# Nanobody design against a Stappiaceae carrier domain-containing protein

Target, a carrier domain-containing protein from Stappiaceae: MNIELQERAVELSWLINWFREQNPTLASLADDDMESADFFAAEYIDSFGVIMLIEAAEQEFGIKFDEDDFQNRTFSKVSGLADIIRDKRTP

Starting nanobody, numbered sequentially along the chain: EVQLVESGGGLVQPGGSLRLSCTTSTSIDDFVATGWYRQAPGKQRELVASIIFPVMTLYADSMKGRFTISRDNARNTVFLEMNNLTTEDTAVYYCNAGEKDEDGQYEQYWGQGTQVTVSS

Backbone model:
Amino acid sequence: MNIELQERAVELSWLINWFREQNPTLASLADDDMESADFFAAEYIDSFGVIMLIEAAEQEFGIKFDEDDFQNRTFSKVSGLADIIRDKRTP
Amino acid sequence: EVQLVESGGGLVQPGGSLRLSCTTSTSIDDFVATGWYRQAPGKQRELVASIIFPVMTLYADSMKGRFTISRDNARNTVFLEMNNLTTEDTAVYYCNAGEKDEDGQYEQYWGQGTQVTVSS
Repeated sequence: MNIELQERAVELSWLINWFREQNPTLASLADDDMESADFFAAEYIDSFGVIMLIEAAEQEFGIKFDEDDFQNRTFSKVSGLADIIRDKRTP
Repeated sequence: EVQLVESGGGLVQPGGSLRLSCTTSTSIDDFVATGWYRQAPGKQRELVASIIFPVMTLYADSMKGRFTISRDNARNTVFLEMNNLTTEDTAVYYCNAGEKDEDGQYEQYWGQGTQVTVSS
């Protein structure tokens, strides 16, 4: 089993649940579909939602995003953000 | 009072390019988000692109690769570079900006819009 995939499962599950709490219309979407989505382009949340997401993730995982994270093209993809969060949690 | 003024719209042929500008009346550094929306006749207003925390750029799926959002802090201006335009891009383009007020609430501001028409 791929250790990297297992290690980000917490971050990914948290993100999926967070989006569903913000946007109840996502309740019927499969986890795999959400995982592969660009959450901004798919309108899961708007610009305010992105700001709230960043604050929530920093609080939940005890991390601080930096400018390199914000410039990462995968930041707005659910799977990409999960990877970024996991990387910032690893000492 | 915050005012946003768009410019740079006009008539362009398919395949052409335009650069939209939006000048803010206050320091652009005060905004947590700045961006562009558009509304075509008979359609809902839709997101085009946004800059959040001045360095994070986000684009709607249909705009990726053809449009580029950027800003010039010294001139209090946000830009939208539009390339390879098609008739589907015909719309009024609106500048949008947001900031947190002293109570931590998010407030939005909108420009009057600038017309972009893509027609042969």

All structures and binding outcomes here are model predictions, and experiments might show something different.

Trial 1. Summary for L58S/Y59F: a predicted setback. In the starting design, Leu58 of CDR2 rests against target Phe40 and Val50, while Tyr59 only grazes target Phe40 and Ala41. The variant has no reliable pose, so its contacts are unknown. A small, polar serine would probably cover this hydrophobic patch poorly, though Tyr59 loses its hydroxyl at the same time.

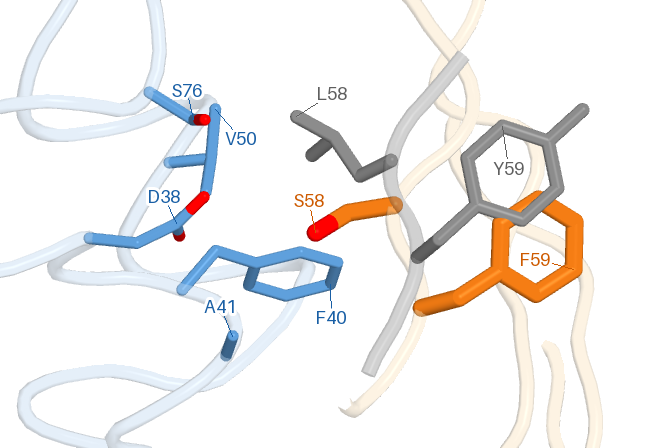
L58S/Y59F near target Phe40, Ala41 and Val50, with old side chains in gray, new ones in orange and target residues in blue. The close-ups each come from a single predicted structure, whose polar contacts are dashed; the description keeps to bonds found in a majority of the models.

Trial 2. Variant F53V/Y106D has lower predicted affinity than the starting design. Phe53 in CDR2 lies on target Ile51, Ile54 and Phe70, and Tyr106 in CDR3 lies on target Phe48 and Ile51. The variant cannot be placed with confidence. Both rings are gone, and aspartate would bring a charge to a nonpolar surface.

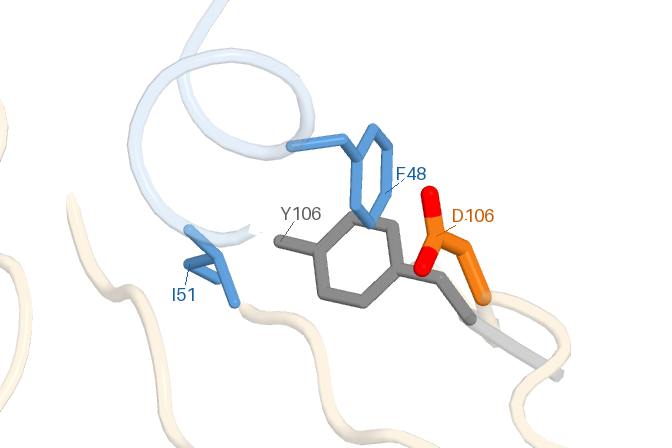
Y106D beside target Phe48 and Ile51, with the variant laid onto the earlier pose.

Trial 3. For binding to the target, M56L/G98I is predicted to be highly beneficial, and it becomes the current lead. Leu56 in CDR2 keeps the methionine's contacts with target Phe70 and Phe75. Gly98 in CDR3 had no stable contact, whereas Ile98 reaches target Ser47, Phe48 and Ile51. The binder's Tyr106 also settles against target Glu55, while its Gln108 slips away from target Phe48. Filling empty space with a hydrophobic side chain is a plausible source of the gain, but neither swap is tested alone.

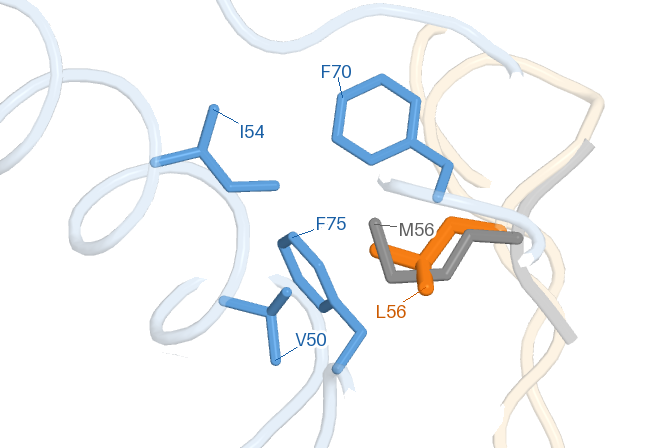
M56L with target Val50, Ile54, Phe70 and Phe75.

Trial 4. Summary for V32T/S50G/Y59N/Y106W: a predicted setback. Thr32 in CDR1 still meets target Ile51, and Asn59 stays peripheral. Gly50 in CDR2 gives up the serine's packing on target Phe40 and its hydrogen bond to target Ser47. Trp106 covers the same residues as tyrosine but loses the hydrogen bond to target Glu55. The binder's Phe53 also leaves target Ile51. A new hydrogen bond from framework Tyr37 to target Asp46 apparently does not make up for these losses.

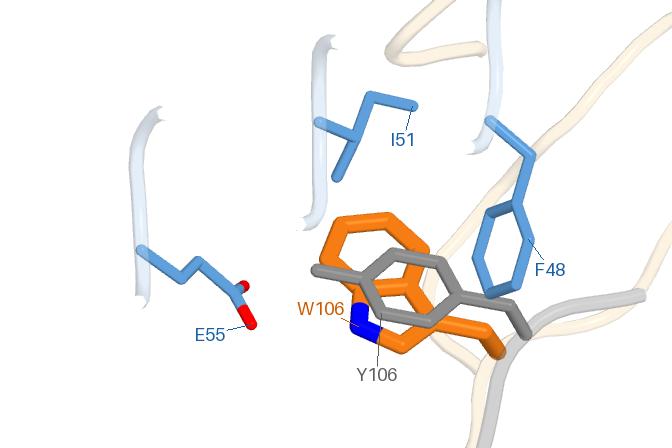
Y106W with target Phe48, Ile51 and Glu55.

Trial 5. Variant V55A/E107H has predicted affinity similar to the current lead, which stays in place. Ala55 in CDR2 keeps the valine's contacts with target Glu67 and Phe70 but no longer reaches target Gln71, suggesting that this contact matters little. Position 107 in CDR3 makes no lasting contact as either glutamate or histidine.

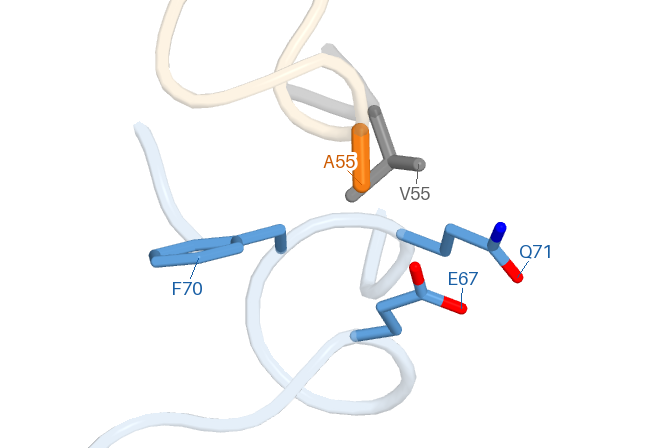
V55A with target Glu67, Phe70 and Gln71.

Trial 6. For binding to the target, V32I/Y106F is predicted to be detrimental. Ile32 touches target Ile51 as valine did. Phe106 still lies against target Phe48, Ile51 and Glu55, but has no hydroxyl to donate a hydrogen bond to the glutamate. That bond also disappears in trial 4, which suggests it is useful, although both trials change position 32 as well.

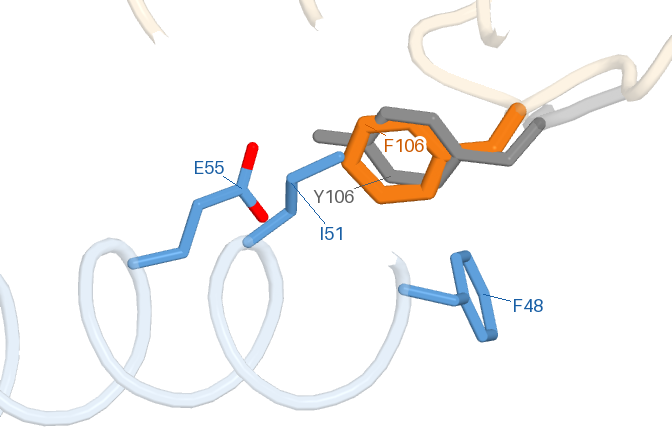
Y106F with target Phe48, Ile51 and Glu55.

Trial 7. Summary for I28L/Q108K: a neutral change in predicted binding, so the current lead is kept. Position 28 in CDR1 stays out of the interface. In CDR3, Lys108 lays its long side chain against target Phe48, which glutamine only brushed, but the extra contact brings no evident gain.

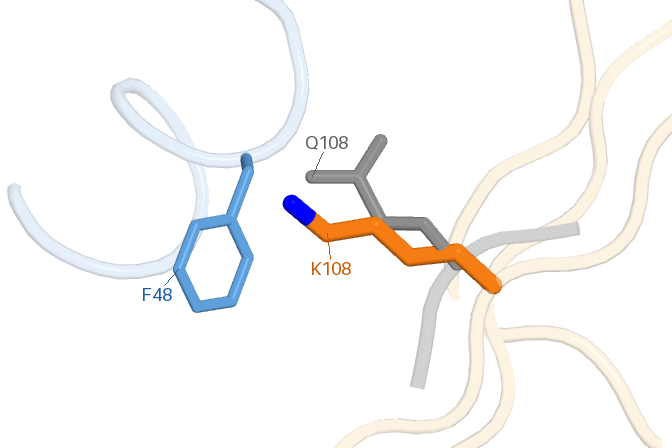
Q108K beside target Phe48.

Trial 8. Variant F53N/Y106G has much lower predicted affinity than the current lead. The polar Asn53 holds none of the phenylalanine's contacts with target Ile51, Ile54 and Phe70. Gly106 retains only a faint touch on target Phe48, with no side chain to reach Ile51 or Glu55. As in trial 2, removing both rings probably leaves much of the target's hydrophobic face uncovered.

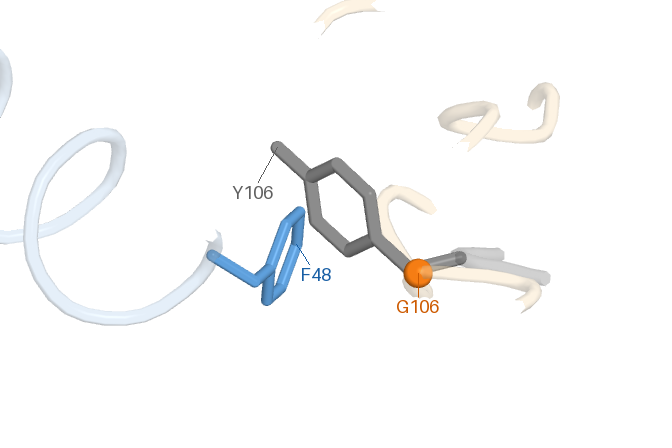
Y106G near target Phe48, with the old binder laid onto the new pose.

Trial 9. For binding to the target, F53M/L58V is predicted to be highly detrimental. Met53 reaches the same three target residues as phenylalanine, while the shorter Val58 keeps target Phe40 and loses Val50. One lost contact hardly explains so large a drop. A flexible methionine may also fit less snugly than a flat ring.

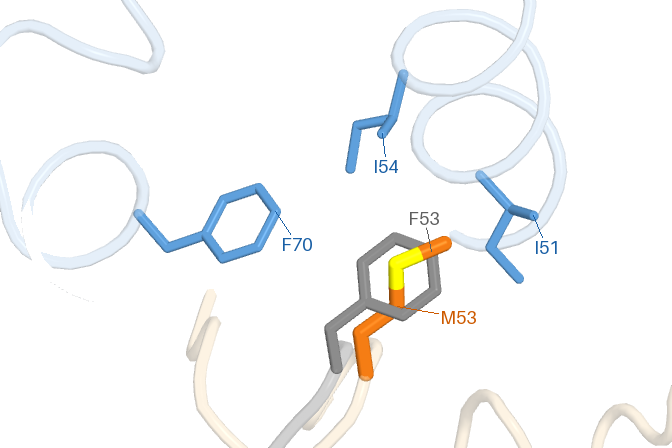
F53M with target Ile51, Ile54 and Phe70.

Trial 10. Summary for A33D/L58I/I98L/Y106H: a large predicted setback. No dependable pose emerges. Ala33 in CDR1 sits at the edge of target Ile51, where an aspartate's charge could be hard to accommodate. The other swaps reshape side chains that cover target Phe40 and Val50 (Leu58) or Phe48 and Ile51 (Ile98 and Tyr106). Any of the four could contribute.

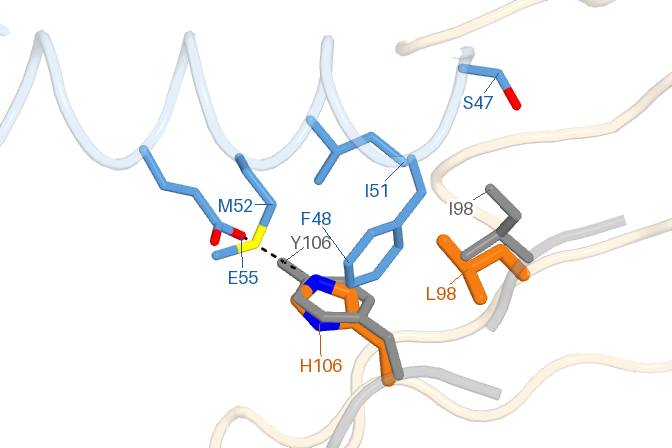
Y106H and I98L with target Ser47, Phe48, Ile51 and Glu55.

Trial 11. Variant D29L/F31L/V32S/F53P has lower predicted affinity than the current lead. CDR1 positions 29 and 31 have no persistent contact before or after, and Ser32 only skims target Ile51. Pro53 loses all of the phenylalanine's contacts, the likeliest cause of the decline. The binder's neighboring Pro54 now meets target Phe70, while its Ile52 leaves target Ser47.

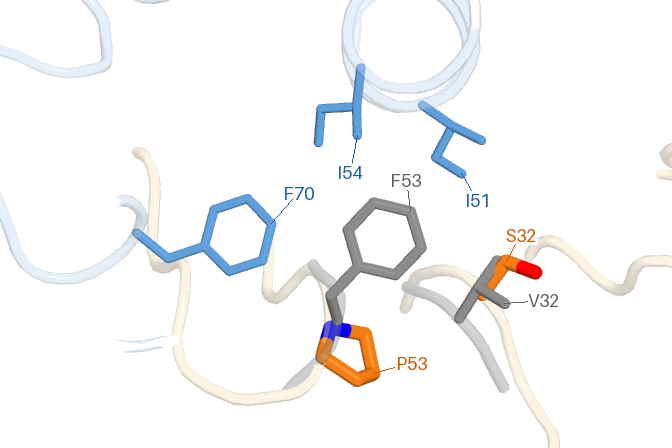
F53P and V32S with target Ile51, Ile54 and Phe70.

Trial 12. For binding to the target, F53W/Q108Y is predicted to be highly detrimental. Although aromatic, Trp53 makes no stable contact, perhaps because it is too bulky for the space among target Ile51, Ile54 and Phe70. On the binder, Tyr108 gains target Phe48 and Pro54 gains target Phe70, but Ile98 loses target Ser47 and Tyr106 loses its packing on target Glu55.

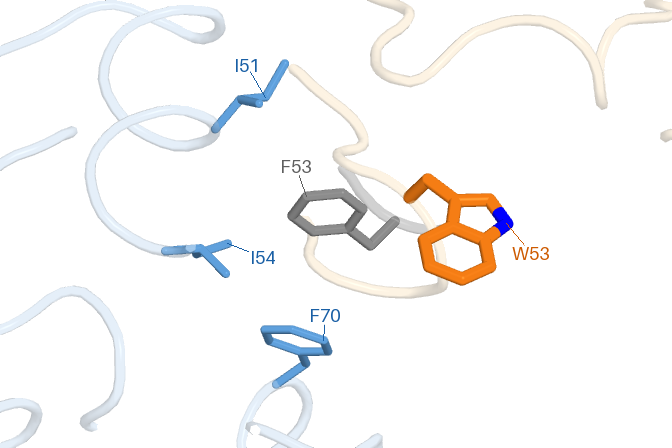
F53W with target Ile51, Ile54 and Phe70.

Trial 13. Summary for L56I/L58F/I98W/K100R: a large predicted setback. The variant's pose is too uncertain to read. In the current lead, Leu56, Leu58 and Ile98 all sit against hydrophobic target residues, and Lys100 in CDR3 forms a salt bridge with target Glu55. The swaps preserve hydrophobicity and charge, so altered shape and added bulk are the more likely problem.

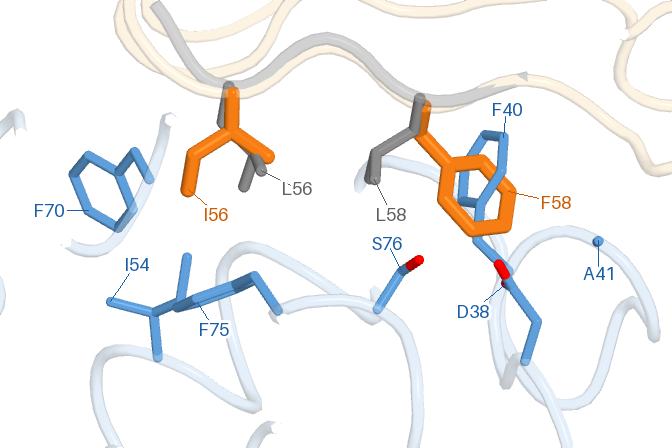
L58F and L56I near target Phe40, Ile54, Phe70 and Phe75, with the variant laid onto the earlier pose.

Trial 14. Variant V32I/F53L/V55L/L56Y has much lower predicted affinity than the current lead. It too lacks a trustworthy pose. Besides enlarging Val32 next to target Ile51, it replaces Phe53, Val55 and Leu56, three CDR2 residues that all touch target Phe70. Reshaping them together may spoil the fit around that ring.

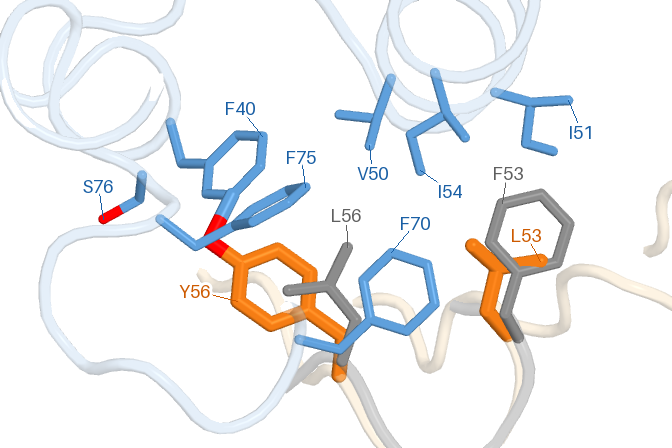
L56Y and F53L with target Ile51, Ile54, Phe70 and Phe75.

Trial 15. For binding to the target, V32S/I52V/P54N/E107H is predicted to be beneficial, and all four swaps join M56L/G98I in the current lead. Ser32 keeps the contact with target Ile51. Val52 in CDR2 retains target Val50 but gives up the isoleucine's contacts with target Ser47 and Ile51. Positions 54 and 107 have no stable contact before or after. The contacts do not explain the gain, though a smaller residue at 52 or the removal of proline might let CDR2 settle more comfortably.

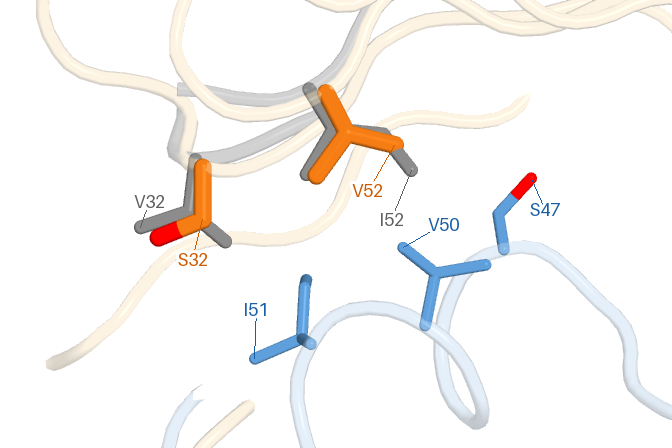
I52V and V32S with target Ser47, Val50 and Ile51.

Trial 16. Summary for V52I/L56D/Y59G/Q108V: a large predicted setback. Ile52 adds contacts with target Phe40 and Ser47, while Gly59 and Val108 replace residues that hardly touched the target. Asp56 loses target Phe70 and Phe75, as might be expected of a charge facing two aromatic rings. The disruption appears to spread: binder Val55 leaves target Glu67, binder Leu58 leaves target Val50, and framework Asp61 loses its backbone hydrogen bond to target Ala41.

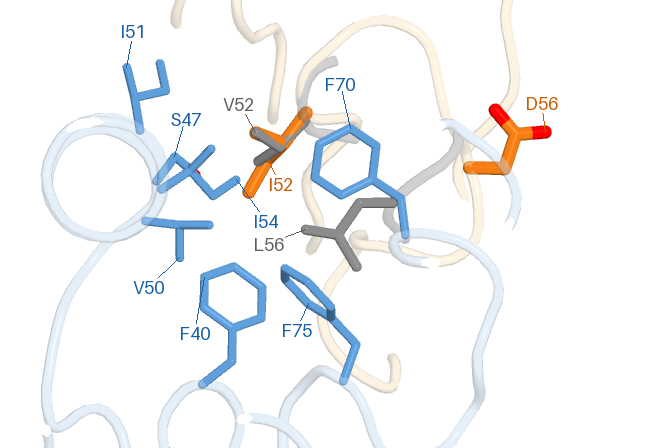
V52I and L56D with target Phe40, Ser47, Val50, Phe70 and Phe75.

Trial 17. Variant S32V/A33W/F53I/V55Q has much lower predicted affinity than the current lead. Val32 and Gln55 keep their predecessors' contacts, but Ile53 holds only target Phe70, losing Ile51 and Ile54. Trp33 reaches target Phe40, Ser47 and Val50, and may crowd out the binder's Ser50, which loses its packing on target Phe40 and its hydrogen bond to target Ser47. Framework Glu46 is no longer near the like-charged target Glu43, but any relief seems outweighed.

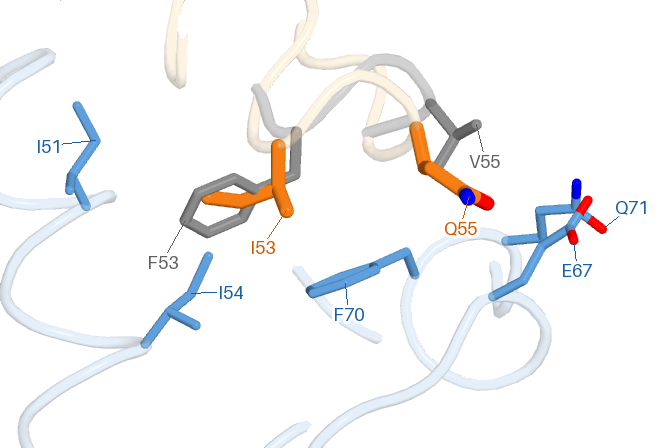
V55Q and F53I with target Ile51, Ile54, Glu67 and Phe70.

Trial 18. For binding to the target, S32F/L56D is predicted to be highly detrimental. The variant cannot be positioned reliably. Phe32 puts a large ring where serine met target Ile51, and Asp56 again replaces the leucine covering target Phe70 and Phe75. L56D is shared with trial 16, which makes it a suspect, though it is never isolated.

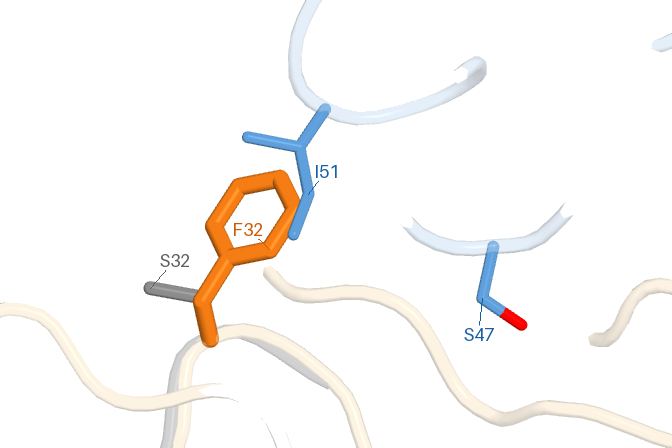
S32F near target Ser47 and Ile51, with the variant laid onto the earlier pose.

The best design overall comes from trial 15 and carries V32S/I52V/P54N/M56L/G98I/E107H. It is predicted to bind far better than the starting nanobody, with a confidently modelled interface.

Final sequence: EVQLVESGGGLVQPGGSLRLSCTTSTSIDDFSATGWYRQAPGKQRELVASIVFNVLTLYADSMKGRFTISRDNARNTVFLEMNNLTTEDTAVYYCNAIEKDEDGQYHQYWGQGTQVTVSS

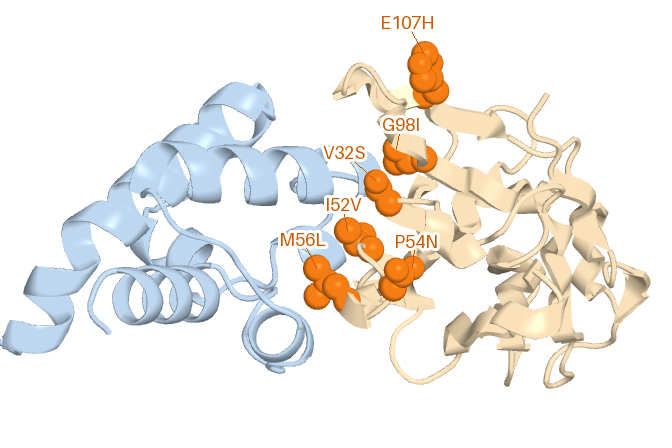
The final complex, with the target in pale blue, the binder in pale orange and side chains that differ from the start as orange spheres.

Against this target, the predictions favor closely fitted hydrophobic side chains over a largely helical face. In CDR2, they favor Phe53 on target Ile51, Ile54 and Phe70, Leu56 on target Phe70 and Phe75, and Leu58 on target Phe40 and Val50. In CDR3, they favor Ile98 and Tyr106 over target Phe48 and Ile51. Small side chains suffice at binder positions 32, 52 and 55, while positions 107 and 108 show no clear preference.

The favored design also supplies polar partners. Its Tyr106 hydroxyl and Lys100 charge both engage target Glu55, and its Ser50 and Tyr37 form hydrogen bonds with target Ser47. In the framework, Lys64 pairs with target Asp38, Asp61 bonds to target Ala41 through the backbone, and Leu47 helps cover target Phe40.

The predictions disfavor replacing Phe53, Leu58 or Tyr106, even with similar residues. They also disfavor aspartate facing the hydrophobic patches and large rings at binder positions 32, 33 or 98. Since every trial combines swaps, these preferences are inferences, strongest where several variants agree.